Editing a nanobody against an AAA family ATPase

The site on this AAA family ATPase from Enterobacterales posed a problem of mixed chemistry. Leucines, phenylalanines and a valine lay among charged and polar side chains, across helices, strands and loops. A binder had to cover the nonpolar surface without leaving the polar groups short of partners. All structures here are models, and every gain, loss or lack of change is a computed estimate rather than a measurement.

Target sequence, possibly one domain of the protein: YAGVGKTTQFRAVMTAVNMLPESERPRVVGLGPTHRAVGEMRSAGVDAQTLASFLHDTQLLQRSGETPNFSNTLFLLDESSMVGNTDMARAYALI

Starting nanobody: QVQLVESGGGLVQAGGSLRLSCAASGITVIDYVMGWYRQAPGKERELVAGISSEVGITYYADSVKGRFTISRDNAKNTVYLQMNSLKPEDTAVYYCAAESSRDYGVVYWGQGTQVTVSS

Co-folded model of the target and the binder:
């Protein structure tokens, strides 16, 4: 094969993270453009949601001046099929 | 019919701890932005801690960072606020809220639970 599927790559990331001592292990969060992409991440053991829902939730919580707790968090961004760069730019600015 | 029921409030000495619970029915907490708000007499209601839908990214007001922890138990459909190192200024009515990320302006509120921190 010329390459491995995204699900195999996500599993490899999760395997590598889980080899770390628990005290050093980041929380892994997946962000994908579609519910299908999110489902593929979840099948690989990644805690995931759509990028759109993540951005909407963040906007709701940040309107009160609260700051997100991204400490020790590894984001896995599935950029495939991203039609508008606005959501990706908002995600990069946020994380 | 959506119902949020808070519990776990009470009187505690400064430096003490309390755990608040918010049991939800009529909604599934993982699908909502869940938050703990508080309101002291003569003050506006303020967000204390929040947890996003699905993956559950947590948010904290600066005044409670490092002392309070929001968490979610999806099997029990319940959200918690662990409050440690309590100070008299934490005295307030604490409210659980559920906000839809799809239906802006729709917020469900609990009835509130009193937390009183004595010096």
């Amino acid at each position: 094969y010329a390459g491995v599927g995204k699900t195999t790559q996500f599993r490899a990331v999760m395997t590598a993270v889980n080899m770390l001592p628990e005290s050093e292990r980041p929380r892994v969060v997946g962000l994908g453009p579609t519910h299908r992409a999110v489902g593929e991440m979840r099948s690989a053991g990644v805690d995931a949601q759509t990028l759109a829902s993540f951005l909407h939730d963040t906007q709701l919580l940040q309107r009160s001046g609260e700051t997100p707790n991204f400490s020790n968090t590894l984001f896995l961004l599935d950029e495939s099929s991203m039609v508008g760069n606005t959501d990706m730019a908002r995600a990069y600015a946020l994380i | 019919q959506v119902q949020l029921v808070e519990s776990g409030g009470g009187l505690v000495q400064a430096g003490g701890s309390l755990r608040l619970s918010c049991a939800a029915s009529g909604i599934t907490v993982i699908d909502y932005v869940m938050g703990w708000y508080r309101q002291a007499p003569g003050k506006e209601r303020e967000l204390v801690a929040g947890i996003s839908s699905e993956v559950g990214i947590t948010y904290y007001a600066d005044s409670v960072k490092g002392r309070f922890t929001i968490s979610r138990d999806n099997a029990k459909n319940t959200v918690y606020l662990q409050m440690n190192s309590l100070k008299p200024e934490d005295t307030a009515v604490y409210y659980c809220a559920a906000e839809s990320s799809r239906d802006y302006g729709v917020v469900y509120w609990g009835q509130g639970t009193q937390v009183t921190v004595s010096s």

Residues are numbered sequentially along each chain, not by an antibody scheme. Every edit was made in the nanobody, and each trial was compared with the working design, the best one up to that point.

In the starting model, CDR2 supplied many of the contacts. Its Ser53 hydrogen-bonded to target Asp57, its Glu54 formed a salt bridge with target Arg42, and the backbone of its Val55 and Gly56 bonded to target Arg27. Nanobody Val33, in CDR1, and Glu99 and Tyr104, in CDR3, lay against the target helix spanning His56 to Arg63.

Trial 1 paired Ile57→Phe in CDR2 with Ser100→Ala in CDR3, and predicted affinity was essentially unchanged. The new ring kept isoleucine's contacts with target Phe54 and Phe70 and also reached Val29, Thr73 and Phe75, while position 100 only grazed the target. Meanwhile, nanobody Tyr59 lost its hydrogen bond to target Thr58, and nanobody Asp62 came near the like-charged target Glu66, which may have offset the wider packing. Neither edit was kept.

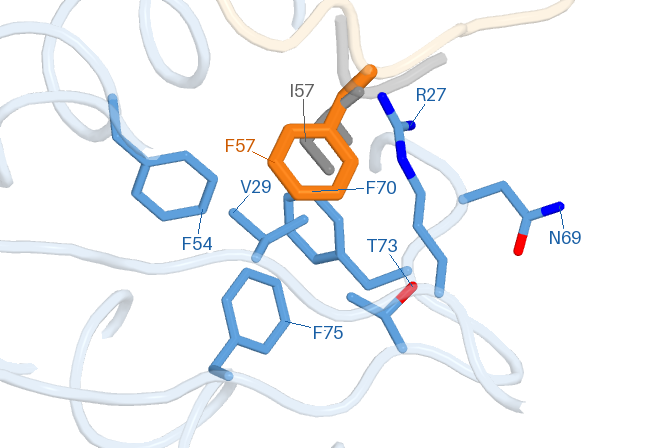
Ile57→Phe near target Val29, Phe54, Phe70 and Phe75, with the old side chain gray, the new one orange and target residues blue. Dashes in these pictures mark polar contacts in a single prediction; the text follows the consensus of the predictions, so the two can differ.

Trial 2 combined Ser52→Thr, Ile57→Leu, Tyr59→Thr and Ser100→Gly, and predicted affinity rose. Leu57 extended the packing from target Phe54 and Phe70 to Arg27, Val29 and Phe75, a plausible benefit of fitting a differently branched side chain to a largely nonpolar patch. Thr52 stayed against target Asp57, and Gly100 remained marginal. Thr59 kept target Leu61 and Pro68 but gave up Thr58 and Thr67, while framework Tyr37 gained a hydrogen bond to target Ser64. No edit could be credited alone, and all four entered the working design.

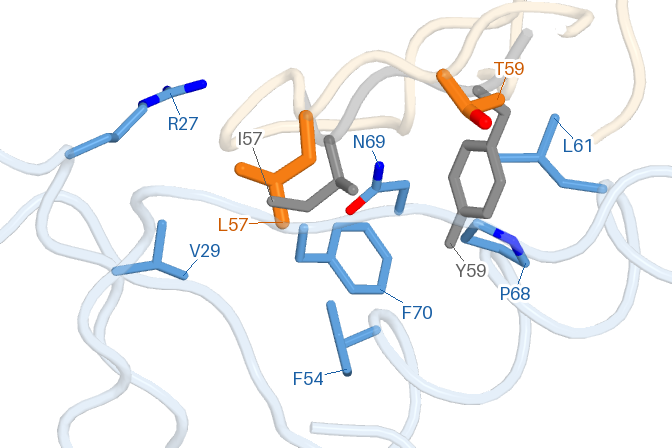
Ile57→Leu and Tyr59→Thr, with target Val29, Phe54, Leu61, Pro68 and Phe70.

Trial 3 introduced Val33→Ile, Glu54→Lys, Gly56→Ala and Leu57→Val, and the variant scored far below the working design. It could not be placed reliably on the target, so its contacts were unknown. Lysine would put a positive charge where glutamate had paired with target Arg42, and valine would reach less far toward the phenylalanines, but both explanations were conjecture. The set was discarded.

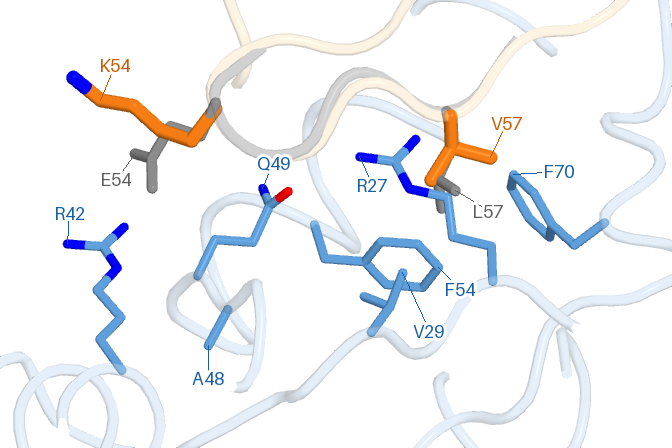
Leu57→Val and Glu54→Lys laid onto the earlier design's pose, with target Val29, Arg42, Phe54 and Phe70.

In trial 4, the edits were Val55→Ile, Gly56→Tyr, Leu57→Met and Tyr104→Asn, and predicted affinity decreased. Ile55 added packing on target Phe54 but lost valine's backbone bonds to Arg27 and Gln49. Tyr56 kept the backbone bond to target Arg27 and added another to Asp47. Met57 held only Val29 and Phe70 of the target patch, and Asn104 lost tyrosine's contacts with target His56 and Arg63. Weaker CDR2 anchoring may have contributed, and none of the edits was retained.

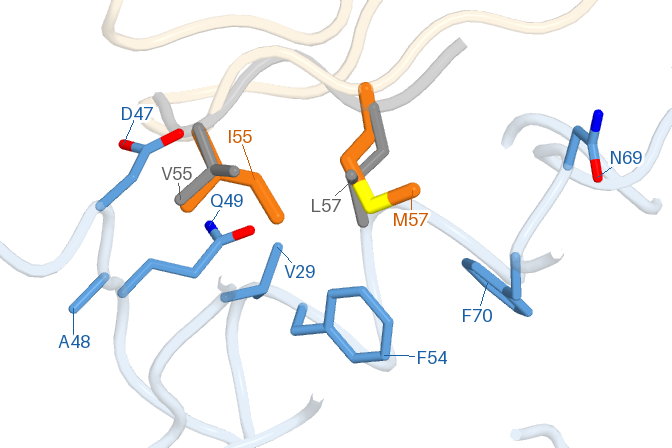
Val55→Ile and Leu57→Met beside target Val29, Asp47, Gln49, Phe54 and Phe70.

Trial 5 made Gly50→Pro and Tyr104→Pro, and the result was predicted to bind better. Gly50, in CDR2, had only brushed target Leu61, whereas the proline ring packed against it, although nanobody Val33 and Thr59 lost that leucine. Thr59 gained a hydrogen bond to target Glu66. Pro104 made no stable contact, giving up tyrosine's packing on target His56 and its hydrogen bond to Arg63. The new packing or proline's restriction of the backbone might have helped, but the edits were not separated. Both were carried forward.

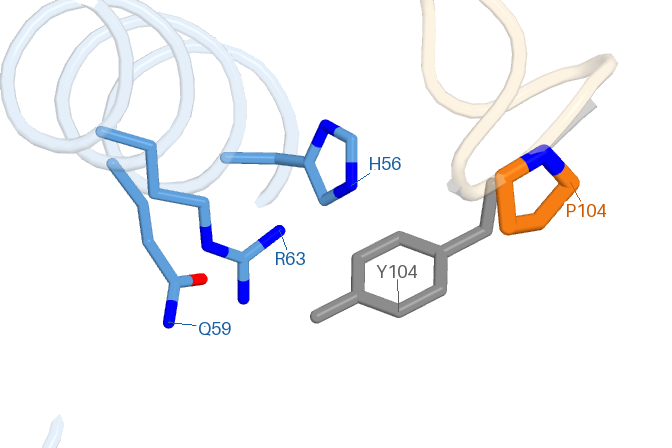
Tyr104→Pro next to target His56, Gln59 and Arg63.

Trial 6 tested Ser53→Phe with Val55→Glu, and predicted affinity fell sharply. No dependable binding arrangement emerged. Phenylalanine lacks the hydroxyl that serine offered target Asp57, and glutamate would bring a negative charge to a position packed against target Val29, Ala48 and the acidic Asp47. Either could have been costly, and both were dropped.

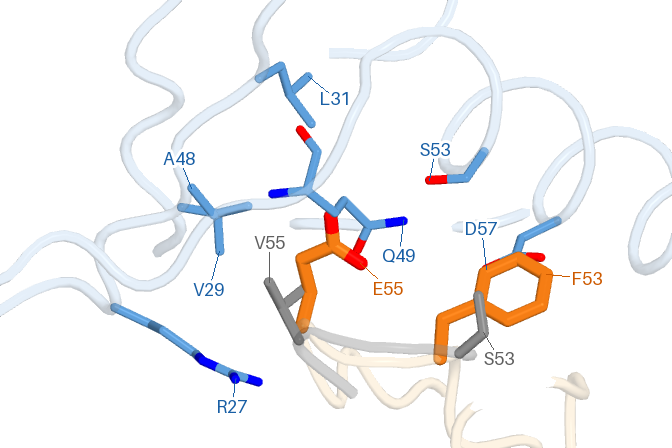
Val55→Glu and Ser53→Phe laid onto the earlier design's pose, with target Arg27, Val29, Gln49 and Asp57.

Trial 7 changed only Glu54→Gln, which was predicted to be tolerated, with no clear gain. Glutamine still packed on target Gln49 but lost the salt bridge to Arg42 and a hydrogen bond to the target's Ser53. The bonds from nanobody Val55 to target Gln49 and from nanobody Thr59 to target Glu66 also disappeared. The salt bridge therefore seemed dispensable, perhaps because pairing charges barely repays the cost of removing their water. Glu54 stayed.

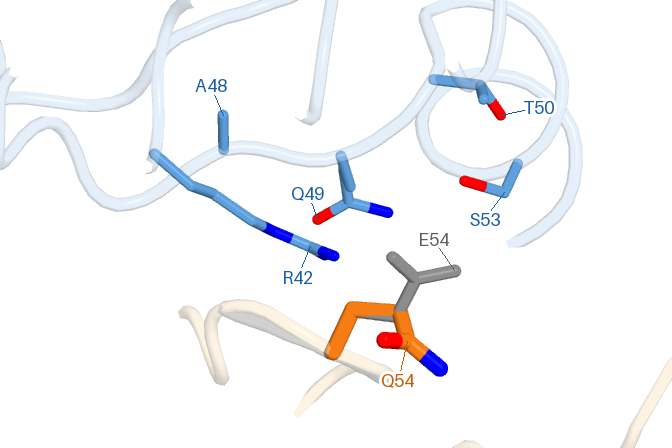
Glu54→Gln with target Arg42, Gln49 and Ser53.

Trial 8 made the single edit Ser53→Gly, which was predicted to be severely damaging. Nanobody Ser53 had bonded to target Asp57 through both backbone and side chain, and with glycine there the model found no convincing complex. Since glycine adds no bulk, crowding was an unlikely cause. Loss of a hydroxyl well suited to a carboxylate, possibly with a loosening of the loop, was the likelier one. Serine was retained.

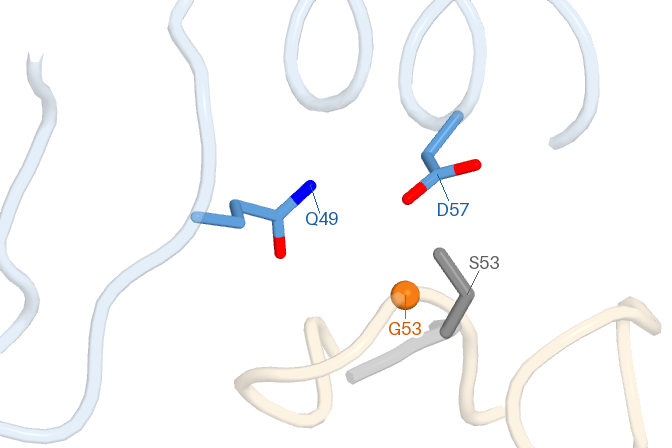
Nanobody Ser53→Gly beside target Gln49 and Asp57.

Trial 9 brought together Gly56→Arg and Ser101→Thr, and predicted affinity decreased greatly. The variant's position on the target was uncertain. Gly56 had bonded to target Arg27, which another arginine might repel, while Ser101 in CDR3 had rested on target His56, where a branched side chain might fit poorly. The blame could not be divided, and neither edit was kept.

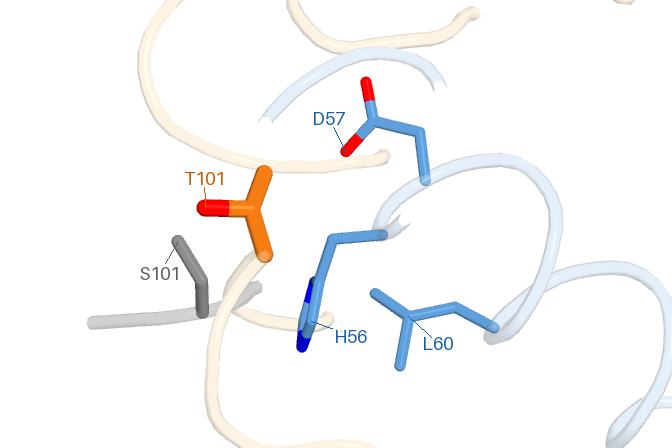
Ser101→Thr laid onto the earlier design's pose, with target His56, Asp57 and Leu60.

Trial 10 combined Val33→Ile, Ser53→Gly, Gly56→Tyr and Leu57→Arg, and the design was predicted to bind much worse. No trustworthy complex was obtained. Ser53→Gly had done comparable harm alone, so little could be learned about the other edits, though arginine seemed a poor chemical match for the target phenylalanines around position 57. The working design was unchanged.

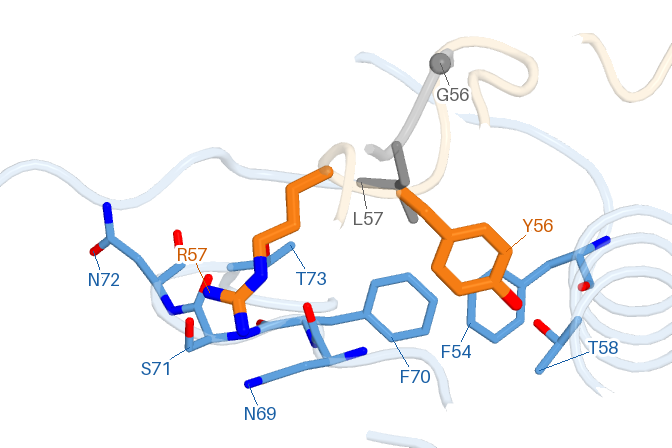
Leu57→Arg and Gly56→Tyr laid onto the earlier design's pose, with target Phe54, Asn69, Phe70 and Thr73.

In trial 11, Ser53→Lys, Glu54→Lys, Leu57→His and Glu99→Asp together scored far below the working design. Again the contacts could not be read. The edits removed the hydroxyl facing target Asp57, reversed the charge facing Arg42, made the side chain on the phenylalanine patch more polar and shortened the one on Leu60. The serine's loss may have been enough, and all four were set aside.

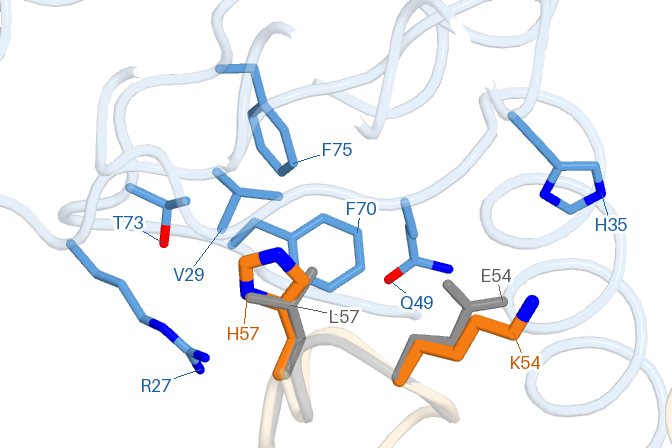
Leu57→His and Glu54→Lys laid onto the earlier design's pose, with target Arg27, Val29, Gln49, Phe70 and Phe75.

Trial 12 applied Thr52→Ser, and predicted affinity held about level. Like threonine, serine packed on target Asp57, and it also touched Leu61. Nearby, nanobody Val55 and Gly56 lost their backbone bonds to target Gln49 and Arg27, respectively, while nanobody Ser53 gained a bond to Gln49. Threonine's methyl group thus appeared to matter little, but with no advantage in reverting, Thr52 remained.

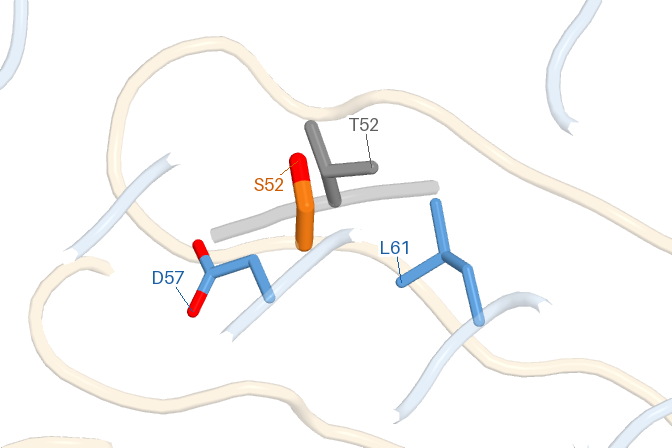
Thr52→Ser against target Asp57 and Leu61.

Trial 13 applied Thr59→Tyr, and predicted affinity increased. Tyrosine kept the hydrogen bond to target Glu66 and the packing on Pro68, and exchanged Asn69 for Leu61 and Phe70. Its ring probably suited this spot by spanning nonpolar residues of helix and loop while still offering a polar group. Because this restored the starting residue, trial 2 may have gained despite Tyr59→Thr, although the surroundings had since changed. Tyr59 joined the working design.

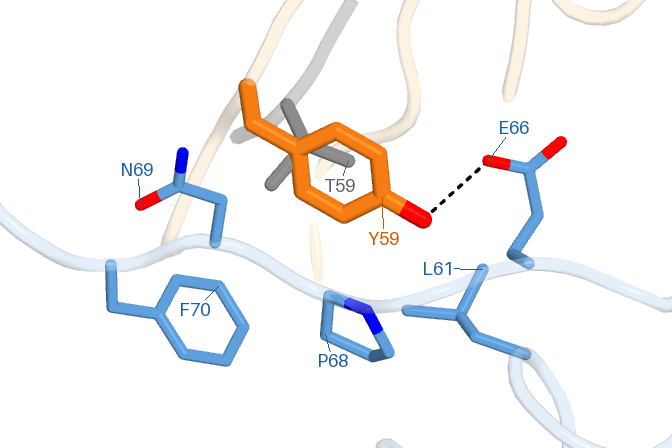
Thr59→Tyr among target Leu61, Glu66, Pro68, Asn69 and Phe70.

Trial 14 introduced Ile30→Gly, Thr52→Gly, Arg102→Tyr and Gly105→Asp, and predicted affinity fell a long way. Gly52 scarcely reached target Asp57, and nanobody Tyr59 lost its packing on target Leu61 and Phe70. Tyr102 gained target His56, while positions 30 and 105 had no lasting contact before or after. New glycines may have loosened CDR1 and CDR2, but the contacts did not fully explain so large a drop. The edits were discarded.

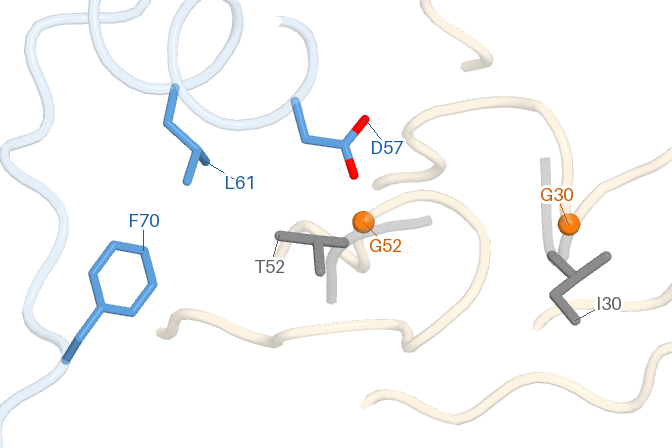
Thr52→Gly and Ile30→Gly, with target Asp57, Leu61 and Phe70.

Trial 15 paired Ser53→Tyr with Gly56→Phe, and the variant was predicted to bind far worse. It settled into no reliable position. Tyrosine has a hydroxyl, but carries it much farther from the backbone than serine does, probably too far to reproduce the bond to target Asp57. The effect of Phe56 could not be separated, and neither edit was kept.

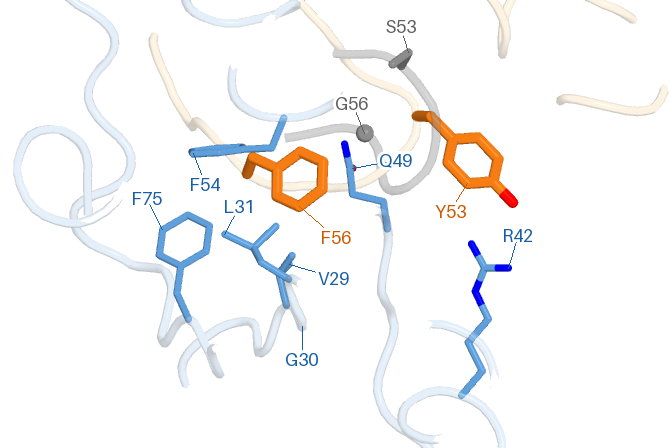
Ser53→Tyr and Gly56→Phe laid onto the earlier design's pose, with target Val29, Arg42, Gln49 and Phe54.

Trial 16 made Val33→Phe, Val55→Met, Gly56→Tyr and Leu57→Tyr, a set predicted to be very damaging. The modelled complex was too uncertain to interpret. All four residues had contacted the target and all were enlarged, so cumulative crowding was plausible, even though Tyr56 and an aromatic residue at 57 had each been accommodated in earlier models. The working design stood.

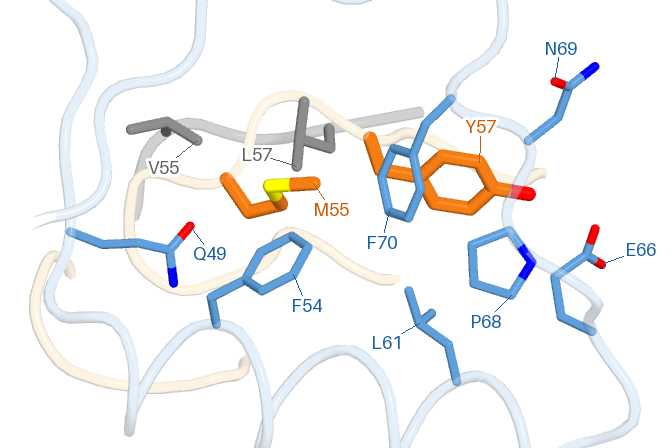
Leu57→Tyr and Val55→Met, with target Gln49, Phe54, Leu61 and Phe70.

Trial 17 changed only Glu99→Tyr, which was predicted to be advantageous. Glu99 had formed a salt bridge with target Arg63 in the starting model, but by now it only packed on Leu60. Tyrosine covered both Leu60 and Leu61, and nanobody Ser101 gained a backbone bond to target His56. An aromatic ring probably suited these leucines better than an unpaired carboxylate. The edit was kept.

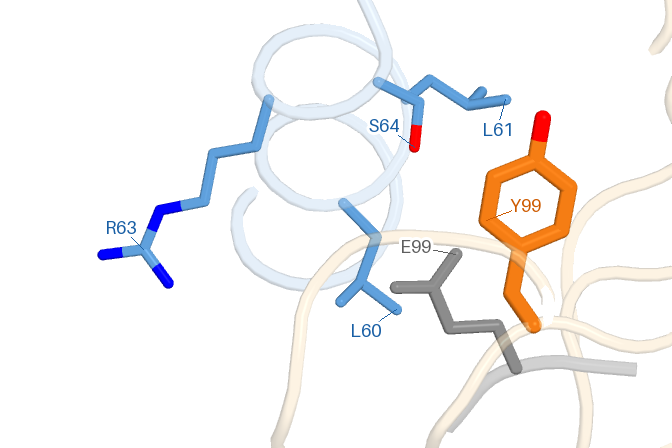
Glu99→Tyr beside target Leu60, Leu61, Arg63 and Ser64.

That variant was the best overall, with a confidently modelled interface and a predicted affinity far above the start. It carried Gly50→Pro, Ser52→Thr, Ile57→Leu, Glu99→Tyr, Ser100→Gly and Tyr104→Pro. In its model, Pro104 packed on target Arg63.

Final nanobody: QVQLVESGGGLVQAGGSLRLSCAASGITVIDYVMGWYRQAPGKERELVAPITSEVGLTYYADSVKGRFTISRDNAKNTVYLQMNSLKPEDTAVYYCAAYGSRDPGVVYWGQGTQVTVSS

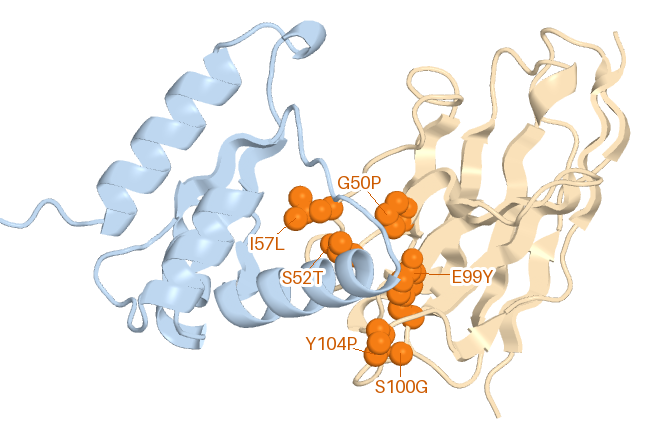
The whole final complex, with the target pale blue, the nanobody pale orange and side chains that differ from the start as orange spheres.

For this target, the predictions favored a small polar anchor flanked by nonpolar packing. The clearest requirement was nanobody Ser53 bonded to target Asp57, since every variant that replaced it fared much worse. Tyrosines at 59 and 99 had direct support from single edits, the first covering target Leu61, Pro68 and Phe70 and bonding to Glu66, the second covering Leu60 and Leu61. Leu57 on target Phe54, Phe70 and Phe75, and Pro50 on Leu61, were supported only as parts of combinations. Val55 and Gly56 supplied backbone bonds around target Arg27 and Gln49, and no variant that altered them improved. Position 52 accepted serine or threonine, and position 54 glutamate or glutamine.

The predictions argued most firmly against replacing Ser53. Less certainly, because these edits came in groups, they disfavored positive charges at 54, 56 or 57, a negative charge at 55, glycine at 52, and enlarging several neighboring CDR2 residues at once.